# Nanobody design against a MarR family EPS-associated transcriptional regulator

Target, from Nitrosomonadales (possibly one domain of the protein): MKKPLKSIDLDLHFRILHLLEDNPDISQREIARKLGISLGGVNYCLKALIDVGHIKIHNFNENPKKIGYLYLLTPKGISEKVKLTSGFLKRKMTEYHALRKEIDSLQSRLKV

Starting nanobody: QVQLVESGGGLVQAGGSLRLSCAASGYYYLLEAMGWYRQAPGKERELVAGITVGLDFPYYADSVKGRFTISRDNAKNTVYLQMNSLKPEDTAVYYCAASEDISSEDLYWGQGTQVTVSS

The two are predicted to dock like this:
């Protein structure tokens, strides 16, 4: 099993798994747009997630107008998303409190 | 604009092999997927094989699994279909197709190349 992404990429890892869970036929360009990263970055992350077995490509032939496939979370990928959820939430709550503190400070200066 | 040009079709006896090529030009770097379709006389056009650009994960119709291999040459922006163990029922016009967006039904098409498998 290949090593997962570095710790600084854990939020990105979670966000991709979360997006794919909700949108299994989402395009790589749409992933890039939603996450604010390059198309090359999306390609790298998807390849890494496939390599470690967290997602797989599932082709469906039922729509002949598409060269269509889905990005499906495997049981390992679902488990990994669950594992990542608490860390993601903790980091986002920390960011929220820091942002709120900064906003409160700026608003206080405007009232002075 | 993306342009797709197929080559490599022809006449072959059952059990034989052919390799189809599809060269992409124009805005080919926008493509997310490429593949091959075929249409036999009196039948609907069907997907034969596809491959994701960048991920290079191939897909095959059940009727060709184990006999056909799709591959891509990044340096030449070319997709290949290696067709082995050909059968008369593989006779069709083979079309290269490409998509900028896998969620879209809008495909670019080549002009097609005839493959004829004689018994």
């Amino acid at each position: 099993m290949k090593k997962p992404l570095k710790s600084i990429d854990l939020d990105l890892h979670f966000r991709i798994l979360h997006l794919l869970e909700d949108n299994p036929d989402i395009s790589q360009r749409e992933i890039a747009r939603k996450l604010g990263i390059s198309l090359g970055g999306v390609n790298y992350c998807l390849k890494a997630l496939i390599d470690v077995g967290h997602i797989k490509i599932h082709n469906f032939n039922e729509n002949p107008k598409k060269i269509g496939y889905l990005y499906l979370l495997t049981p390992k990928g679902i488990s990994e998303k669950v594992k990542l959820t608490s860390g993601f939430l903790k980091r986002k709550m920390t960011e929220y409190h820091a942002l709120r503190k900064e906003i409160d400070s700026l608003q206080s200066r405007l009232k002075v | 604009q993306v342009q797709l040009v197929e080559s490599g079709g022809g006449l072959v006896q059952a059990g034989g092999s052919l390799r189809l090529s599809c060269a992409a030009s124009g805005y080919y770097y926008l493509l997310e997927a490429m593949g091959w379709y075929r249409q036999a006389p009196g039948k609907e056009r069907e997907l034969v094989a596809g491959i994701t650009v960048g991920l290079d994960f191939p897909y095959y119709a059940d009727s060709v699994k184990g006999r056909f291999t799709i591959s891509r040459d990044n340096a030449k922006n070319t997709v290949y279909l290696q067709m082995n163990s050909l059968k008369p029922e593989d006779t069709a016009v083979y079309y290269c197709a490409a998509s900028e967006d896998i969620s879209s039904e809008d495909l670019y098409w080549g002009q097609g190349t005839q493959v004829t498998v004689s018994s």

The site on the target comprised helical residues (including Q28, R29, N43, K47 and I50), strand residues (I57, N59, Y69 and Y71), and loops at D25–S27 and F60–G68. Numbering runs sequentially along each chain, without an antibody numbering scheme.

All structures and outcomes came from computational prediction, and none was measured. Each variant was built on, and compared with, the best sequence so far, called the working design.

## 1. G54A + P58T + A98F + D101G

These CDR2 and CDR3 swaps reduced predicted binding. Binder G54 had made a backbone hydrogen bond to target K47, while the other positions had little or no contact. The variant could not be placed reliably, leaving the cause open.

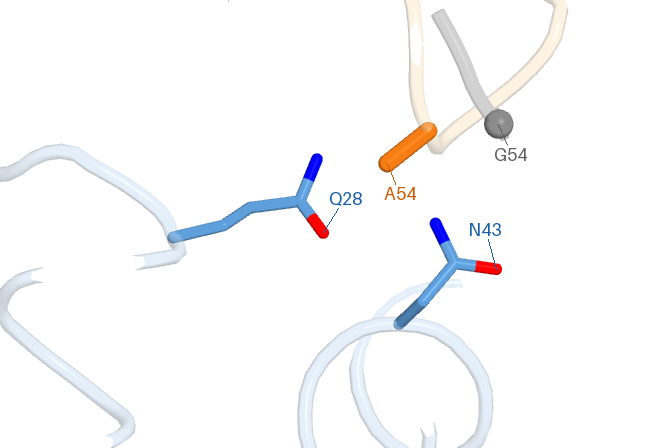
G54A near target Q28 and N43, with the old side chain gray, the new one orange and target residues blue. In every panel, a dashed line is a polar contact in that particular model; the text counts only contacts that most of the models share.

## 2. G35L + D101L + L107I

Predicted binding was weaker with these CDR1 and CDR3 swaps, and no dependable complex emerged. Binder L107 had rested against target K65 and I67, and G35 had grazed that same isoleucine. Leucine at 35 may have crowded it.

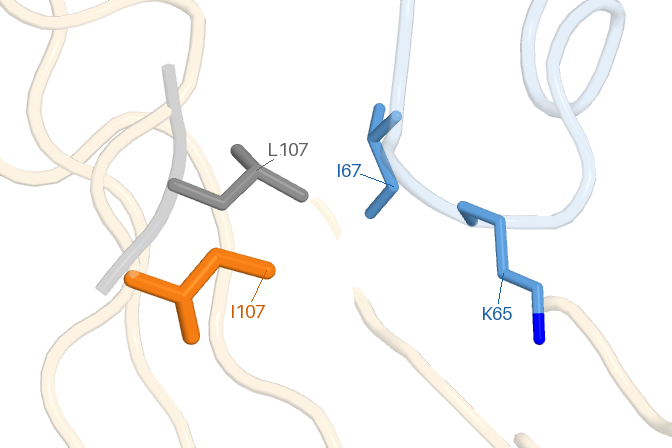
L107I beside target K65 and I67.

## 3. L30K + T52S + I102R

One swap in each CDR left predicted binding about unchanged. Binder R102 hydrogen-bonded to the backbone of target P24–I26 and Y69, and S52 kept its predecessor's contact with that tyrosine. However, binder K30 lost leucine's hold on target R29, perhaps through charge repulsion. Gains and losses may have cancelled, and the starting sequence stayed in place.

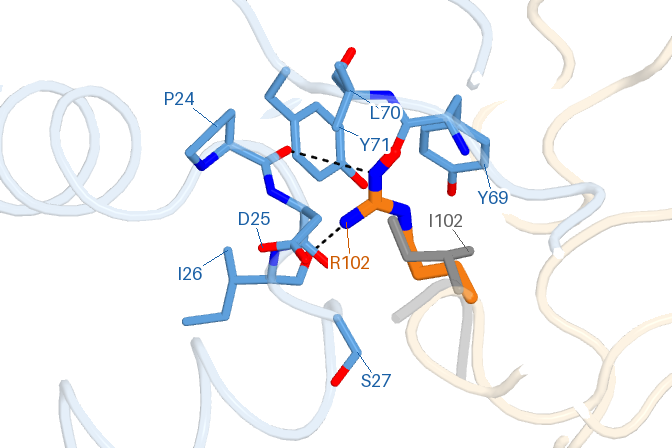
I102R among target P24–S27 and Y69–Y71.

## 4. F57N

This CDR2 swap was predicted to weaken binding. The binder's phenylalanine had lain against target I50 and I57, and with asparagine the placement became uncertain. A polar amide probably suited this hydrophobic patch poorly.

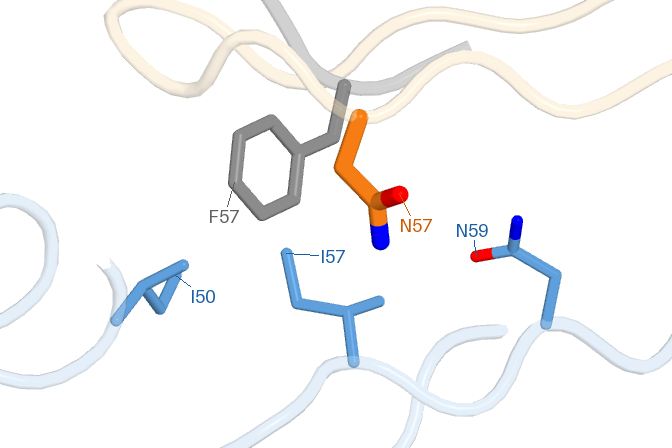
F57N near target I50, I57 and N59.

## 5. E32S

Serine at this CDR1 position reduced predicted binding. Binder E32 had formed a salt bridge with target R29 and hydrogen bonds to the backbone of target Q28 and R29. Serine lacks the charge and reach for this, which likely explains why no clear binding mode remained.

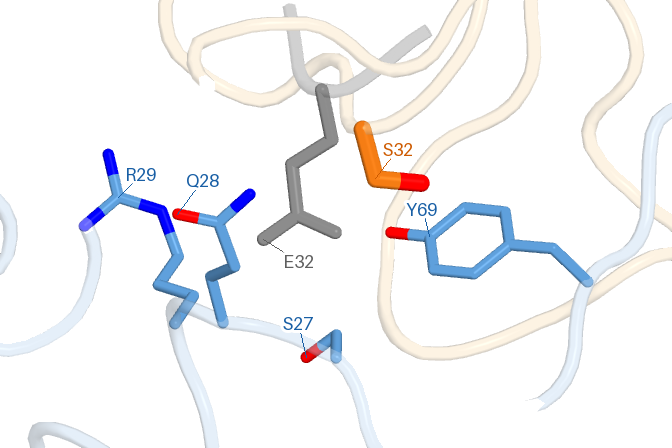
E32S beside target S27, Q28, R29 and Y69.

## 6. I102P

Proline in CDR3 improved predicted binding, and this variant became the working design. Binder P102 kept isoleucine's contact with target Y69 and added target S27, while the backbone of binder V53 gained a hydrogen bond to target Q28. Proline restricts the backbone and may have held the loop in a fitting shape.

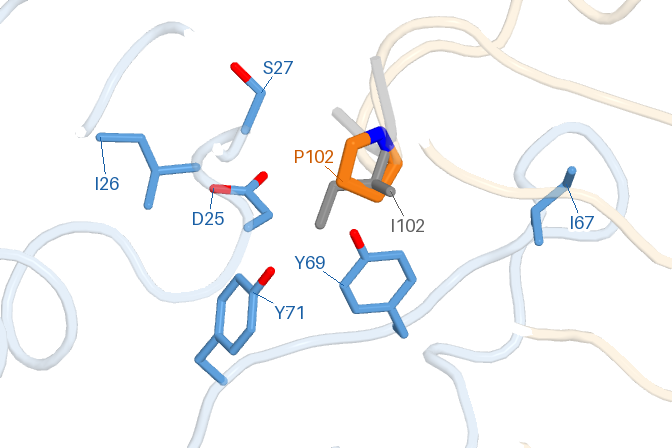
I102P among target D25–S27, I67, Y69 and Y71.

## 7. E32M + A33Q + Y59F + S103G

Predicted binding was much weaker after these swaps across the CDRs, with no trustworthy placement. Methionine removed the carboxylate facing target R29, and phenylalanine removed the hydroxyl of binder Y59, which had hydrogen-bonded to the backbone of target I67. Either loss could have contributed.

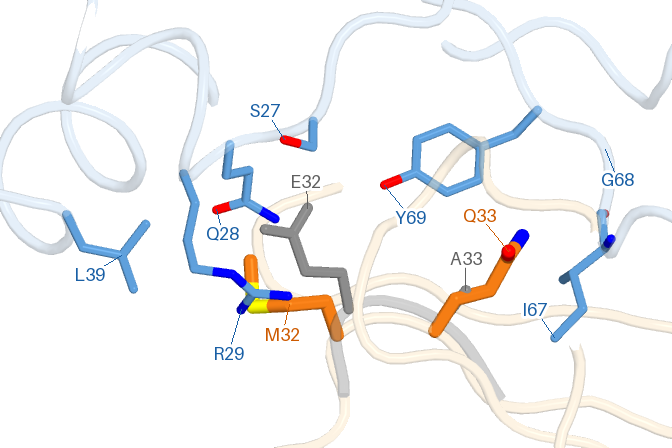
E32M and A33Q, overlaid on the earlier design's pose, near target S27–R29 and I67–Y69.

## 8. V53Y + S99I + E100W

These CDR2 and CDR3 swaps sharply reduced predicted binding. Binder V53 and E100 had used their backbones to hydrogen-bond to target Q28 and R29, respectively. Bulkier side chains might have disturbed that close approach, but the complex was too uncertain to tell.

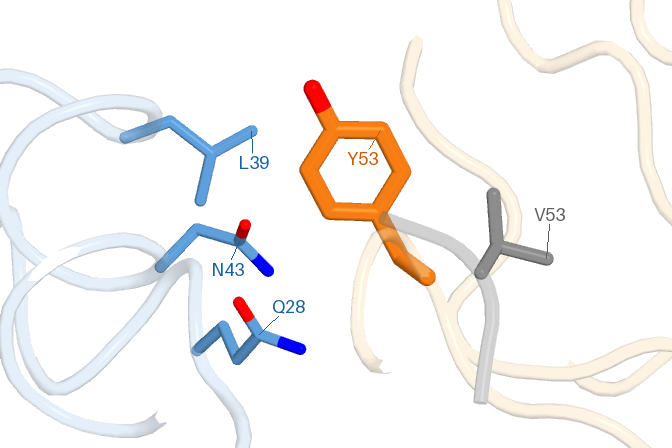
V53Y near target Q28, L39 and N43.

## 9. T52V + L55Q + Y59H + S104W

This set, also in CDR2 and CDR3, was predicted to weaken binding greatly. Binder L55 had nestled among target N43, L46, K47 and Y71, where glutamine would offer less hydrophobic surface. Histidine at 59 would also shorten the reach toward the backbone of target I67. No credible arrangement emerged to test either explanation.

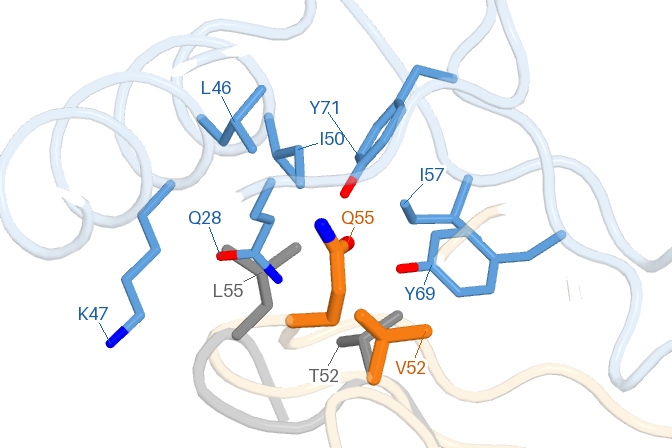
L55Q and T52V, overlaid on the earlier design's pose, near target L46, K47, I57, Y69 and Y71.

## 10. G54L + F57W

Predicted binding fell steeply with this CDR2 pair, and the nanobody's position was unresolved. Binder G54 had hydrogen-bonded to target K47, and F57 had touched target I57. Both replacements added bulk, possibly more than this surface could accommodate.

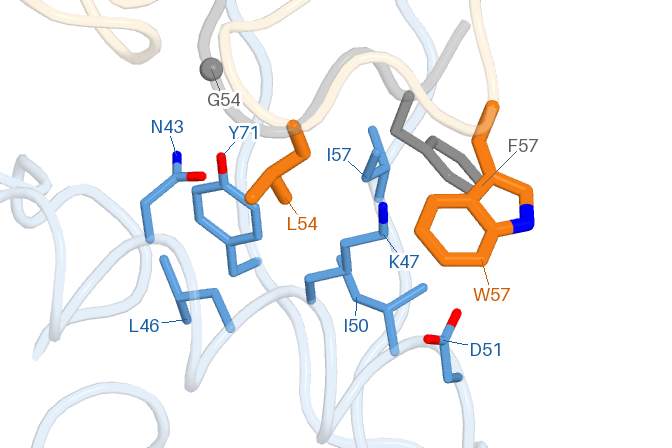
G54L and F57W near target N43, K47, I50 and I57.

## 11. L30A + L55I + F57V + L107N

Predicted binding was stronger with these swaps across the CDRs, and all were carried forward. Binder I55 and V57 kept CDR2 hydrophobic, with valine touching target I50 and I57. Binder N107 added hydrogen bonds to the backbone of target K65 and I67, which leucine's side chain could not make. Binder A30 retained the backbone bond to target R29. No single swap could be credited.

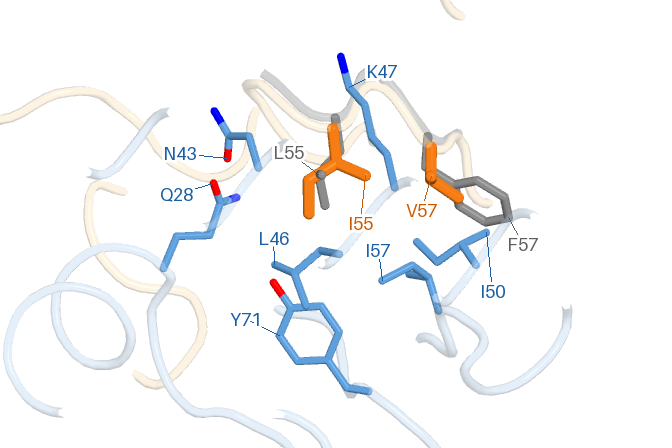
L55I and F57V near target Q28, L46, K47, I50, I57 and Y71.

## 12. A33I

This CDR1 swap left predicted binding essentially unchanged and was not kept. Alanine had touched target Y69, and isoleucine extended the contact to target I67 and G68. Meanwhile, binder Y59 shifted its hydrogen bond from target I67 to G68 and lost contact with target Y69, perhaps offsetting the gain.

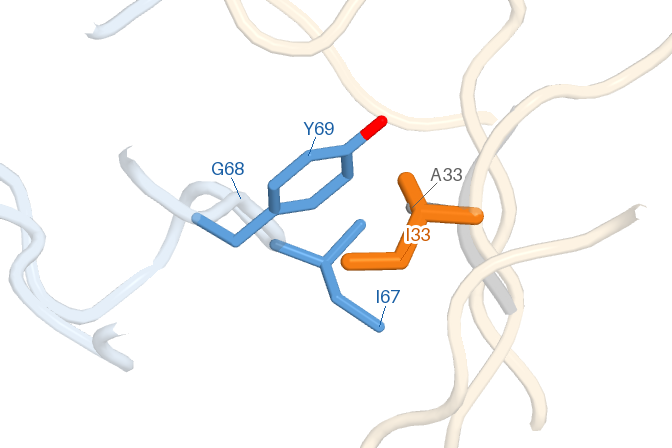
A33I beside target I67, G68 and Y69.

## 13. Y29L + E32H + G35M + Y59N

These CDR1 and CDR2 swaps greatly reduced predicted binding and left no convincing complex. Histidine could not reproduce binder E32's salt bridge to target R29, and asparagine lacked the ring that binder Y59 had laid against target I57, N59 and Y69. Both were plausible causes.

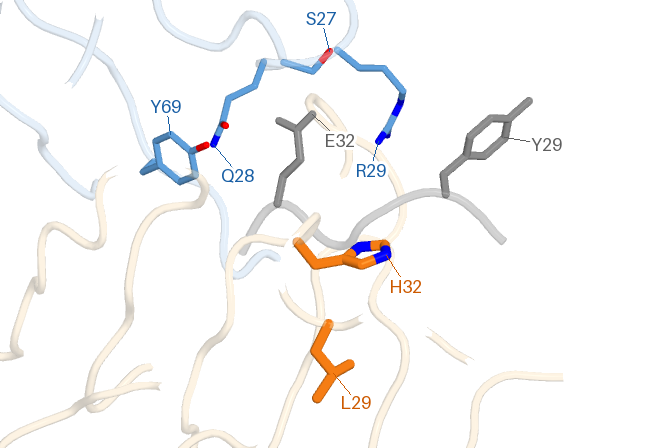
E32H and Y29L, overlaid on the earlier design's pose, near target S27–R29 and Y69.

## 14. Y29D + T52V + V53L

This CDR1 and CDR2 combination was predicted to strengthen binding and became the working design. Binder V52 touched target I57 and Y69 as threonine had, with a methyl replacing the hydroxyl that may have suited those neighbors less well. Binder L53 kept the backbone bond to target Q28. Binder D29 gave up tyrosine's contact with target R29, though its charge might have complemented the arginine from a distance.

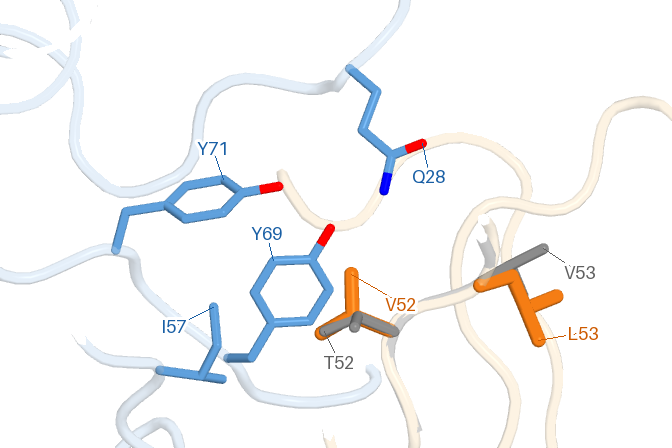
T52V and V53L near target Q28, I57, Y69 and Y71.

## 15. A30L + G54N + D56G + S99A

Predicted binding was weaker after these swaps across the CDRs. Binder N54 hydrogen-bonded to target Q28, but binder L53 lost its backbone bond to that residue, possibly a poor exchange. Contacts at the other swapped positions stayed the same.

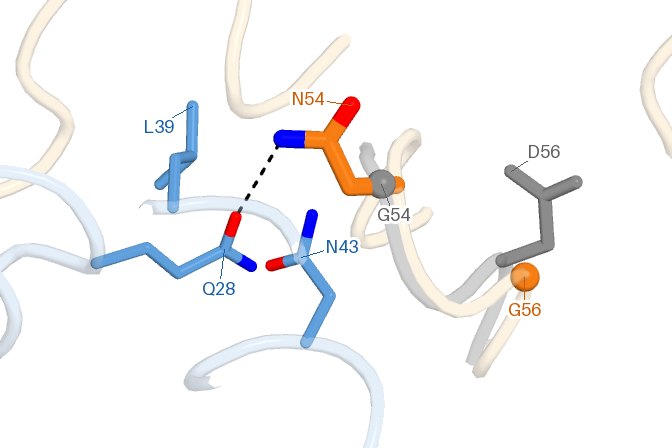
G54N and D56G near target Q28, L39 and N43.

## 16. Y28V + S104K

This CDR1 and CDR3 pair improved predicted binding, and both swaps were kept. Binder position 28 had no lasting contact before or after, and K104 only brushed target K65 and K66. Binder framework residue L47 newly engaged target N61 and G68, but the contacts did not explain how the swaps caused this.

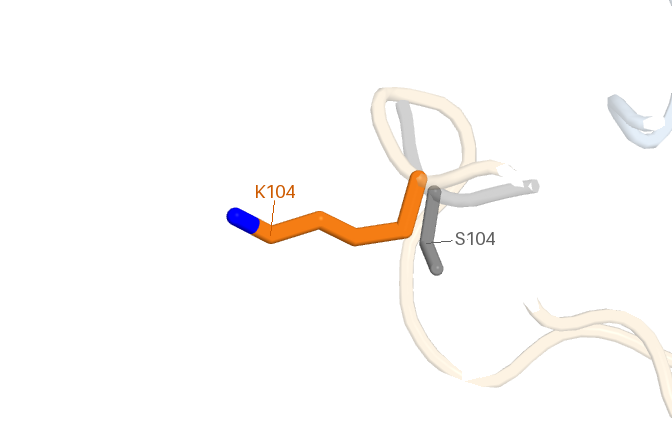
S104K, with no target residue close enough to be drawn.

## 17. G54S

This lone CDR2 swap made predicted binding much weaker. Glycine had only skimmed the target, whereas serine hydrogen-bonded to target Q28 and N43. The backbone bonds from binder L53 to target Q28 and from binder S103 to target D25 disappeared. Every variant replacing G54 had lost ground, suggesting that the loop needed glycine's small size or flexibility.

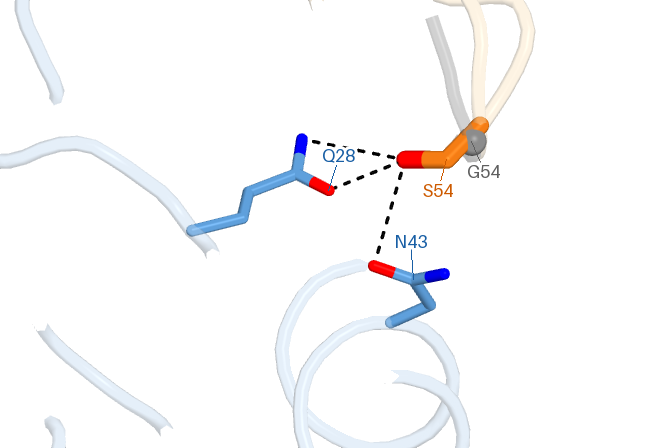
G54S beside target Q28 and N43.

## 18. L31F + Y59G + N107H

Predicted binding was greatly reduced by these swaps, one per CDR. Glycine at binder 59 gave up tyrosine's broad contact with the target strands and its hydrogen bond to target I67, probably the main cost. Binder H107 bonded to the backbone of target I67 instead of K65 and K66, and binder F31 made no consistent contact.

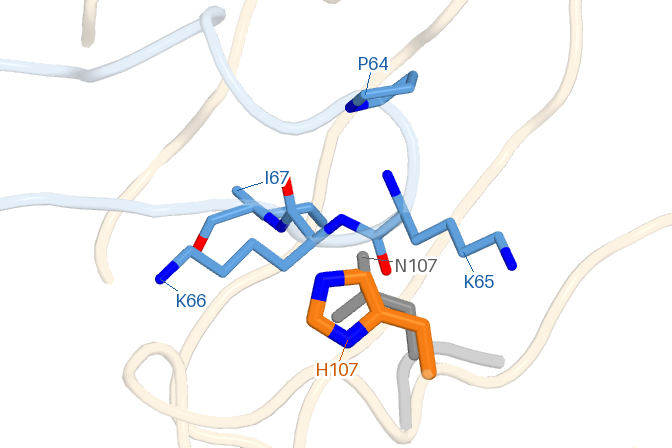
N107H beside target P64–I67.

## 19. A30D

Aspartate in CDR1 made no appreciable difference to predicted binding and was not adopted. Binder position 30 still hydrogen-bonded to target R29 through its backbone, and the new carboxylate formed no salt bridge.

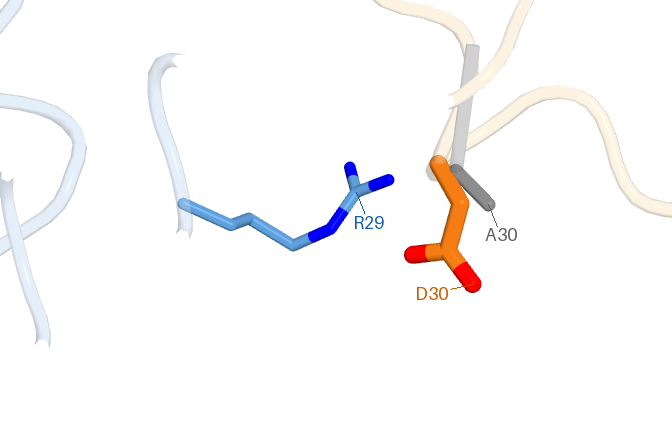
A30D beside target R29.

## What the predictions favor

The best design overall was variant 16: QVQLVESGGGLVQAGGSLRLSCAASGYVDALEAMGWYRQAPGKERELVAGIVLGIDVPYYADSVKGRFTISRDNAKNTVYLQMNSLKPEDTAVYYCAASEDPSKEDNYWGQGTQVTVSS

It carried Y28V + Y29D + L30A + T52V + V53L + L55I + F57V + I102P + S104K + L107N. Its predicted binding was much stronger than the starting nanobody's, and its interface was modelled with confidence.

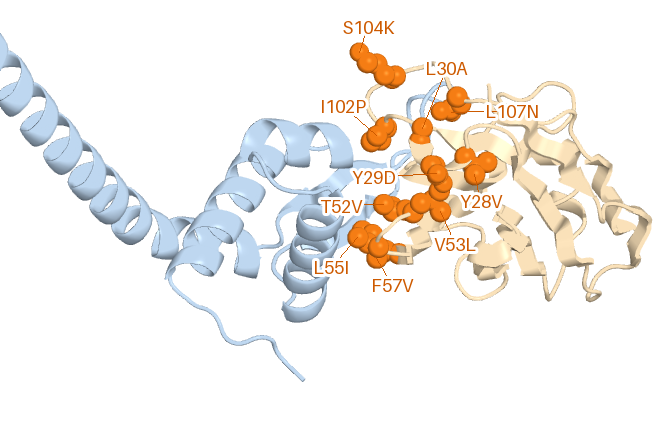
The final complex, with the target pale blue, the binder pale orange and side chains that differ from the start as orange spheres.

Single swaps gave the clearest evidence. The predictions favored glutamate at binder 32 against target Q28 and R29, glycine at 54, proline at 102 against target S27 and Y69, and a hydrophobic side chain at 57 against target I57.

Combined swaps supported, less directly, tyrosine at binder 59 across the target strands, aliphatic side chains at 52 and 55, and asparagine at 107 against the backbone of target K65 and K66. Binder positions 30, 53, 100 and 103 contributed backbone hydrogen bonds, and 30 and 33 tolerated some variation.

The changes to avoid were removing the charge at binder 32, adding a side chain at 54, making 57 polar and, probably, replacing Y59. Extra hydrogen bonds did not reliably improve predicted binding when existing backbone bonds were lost in exchange.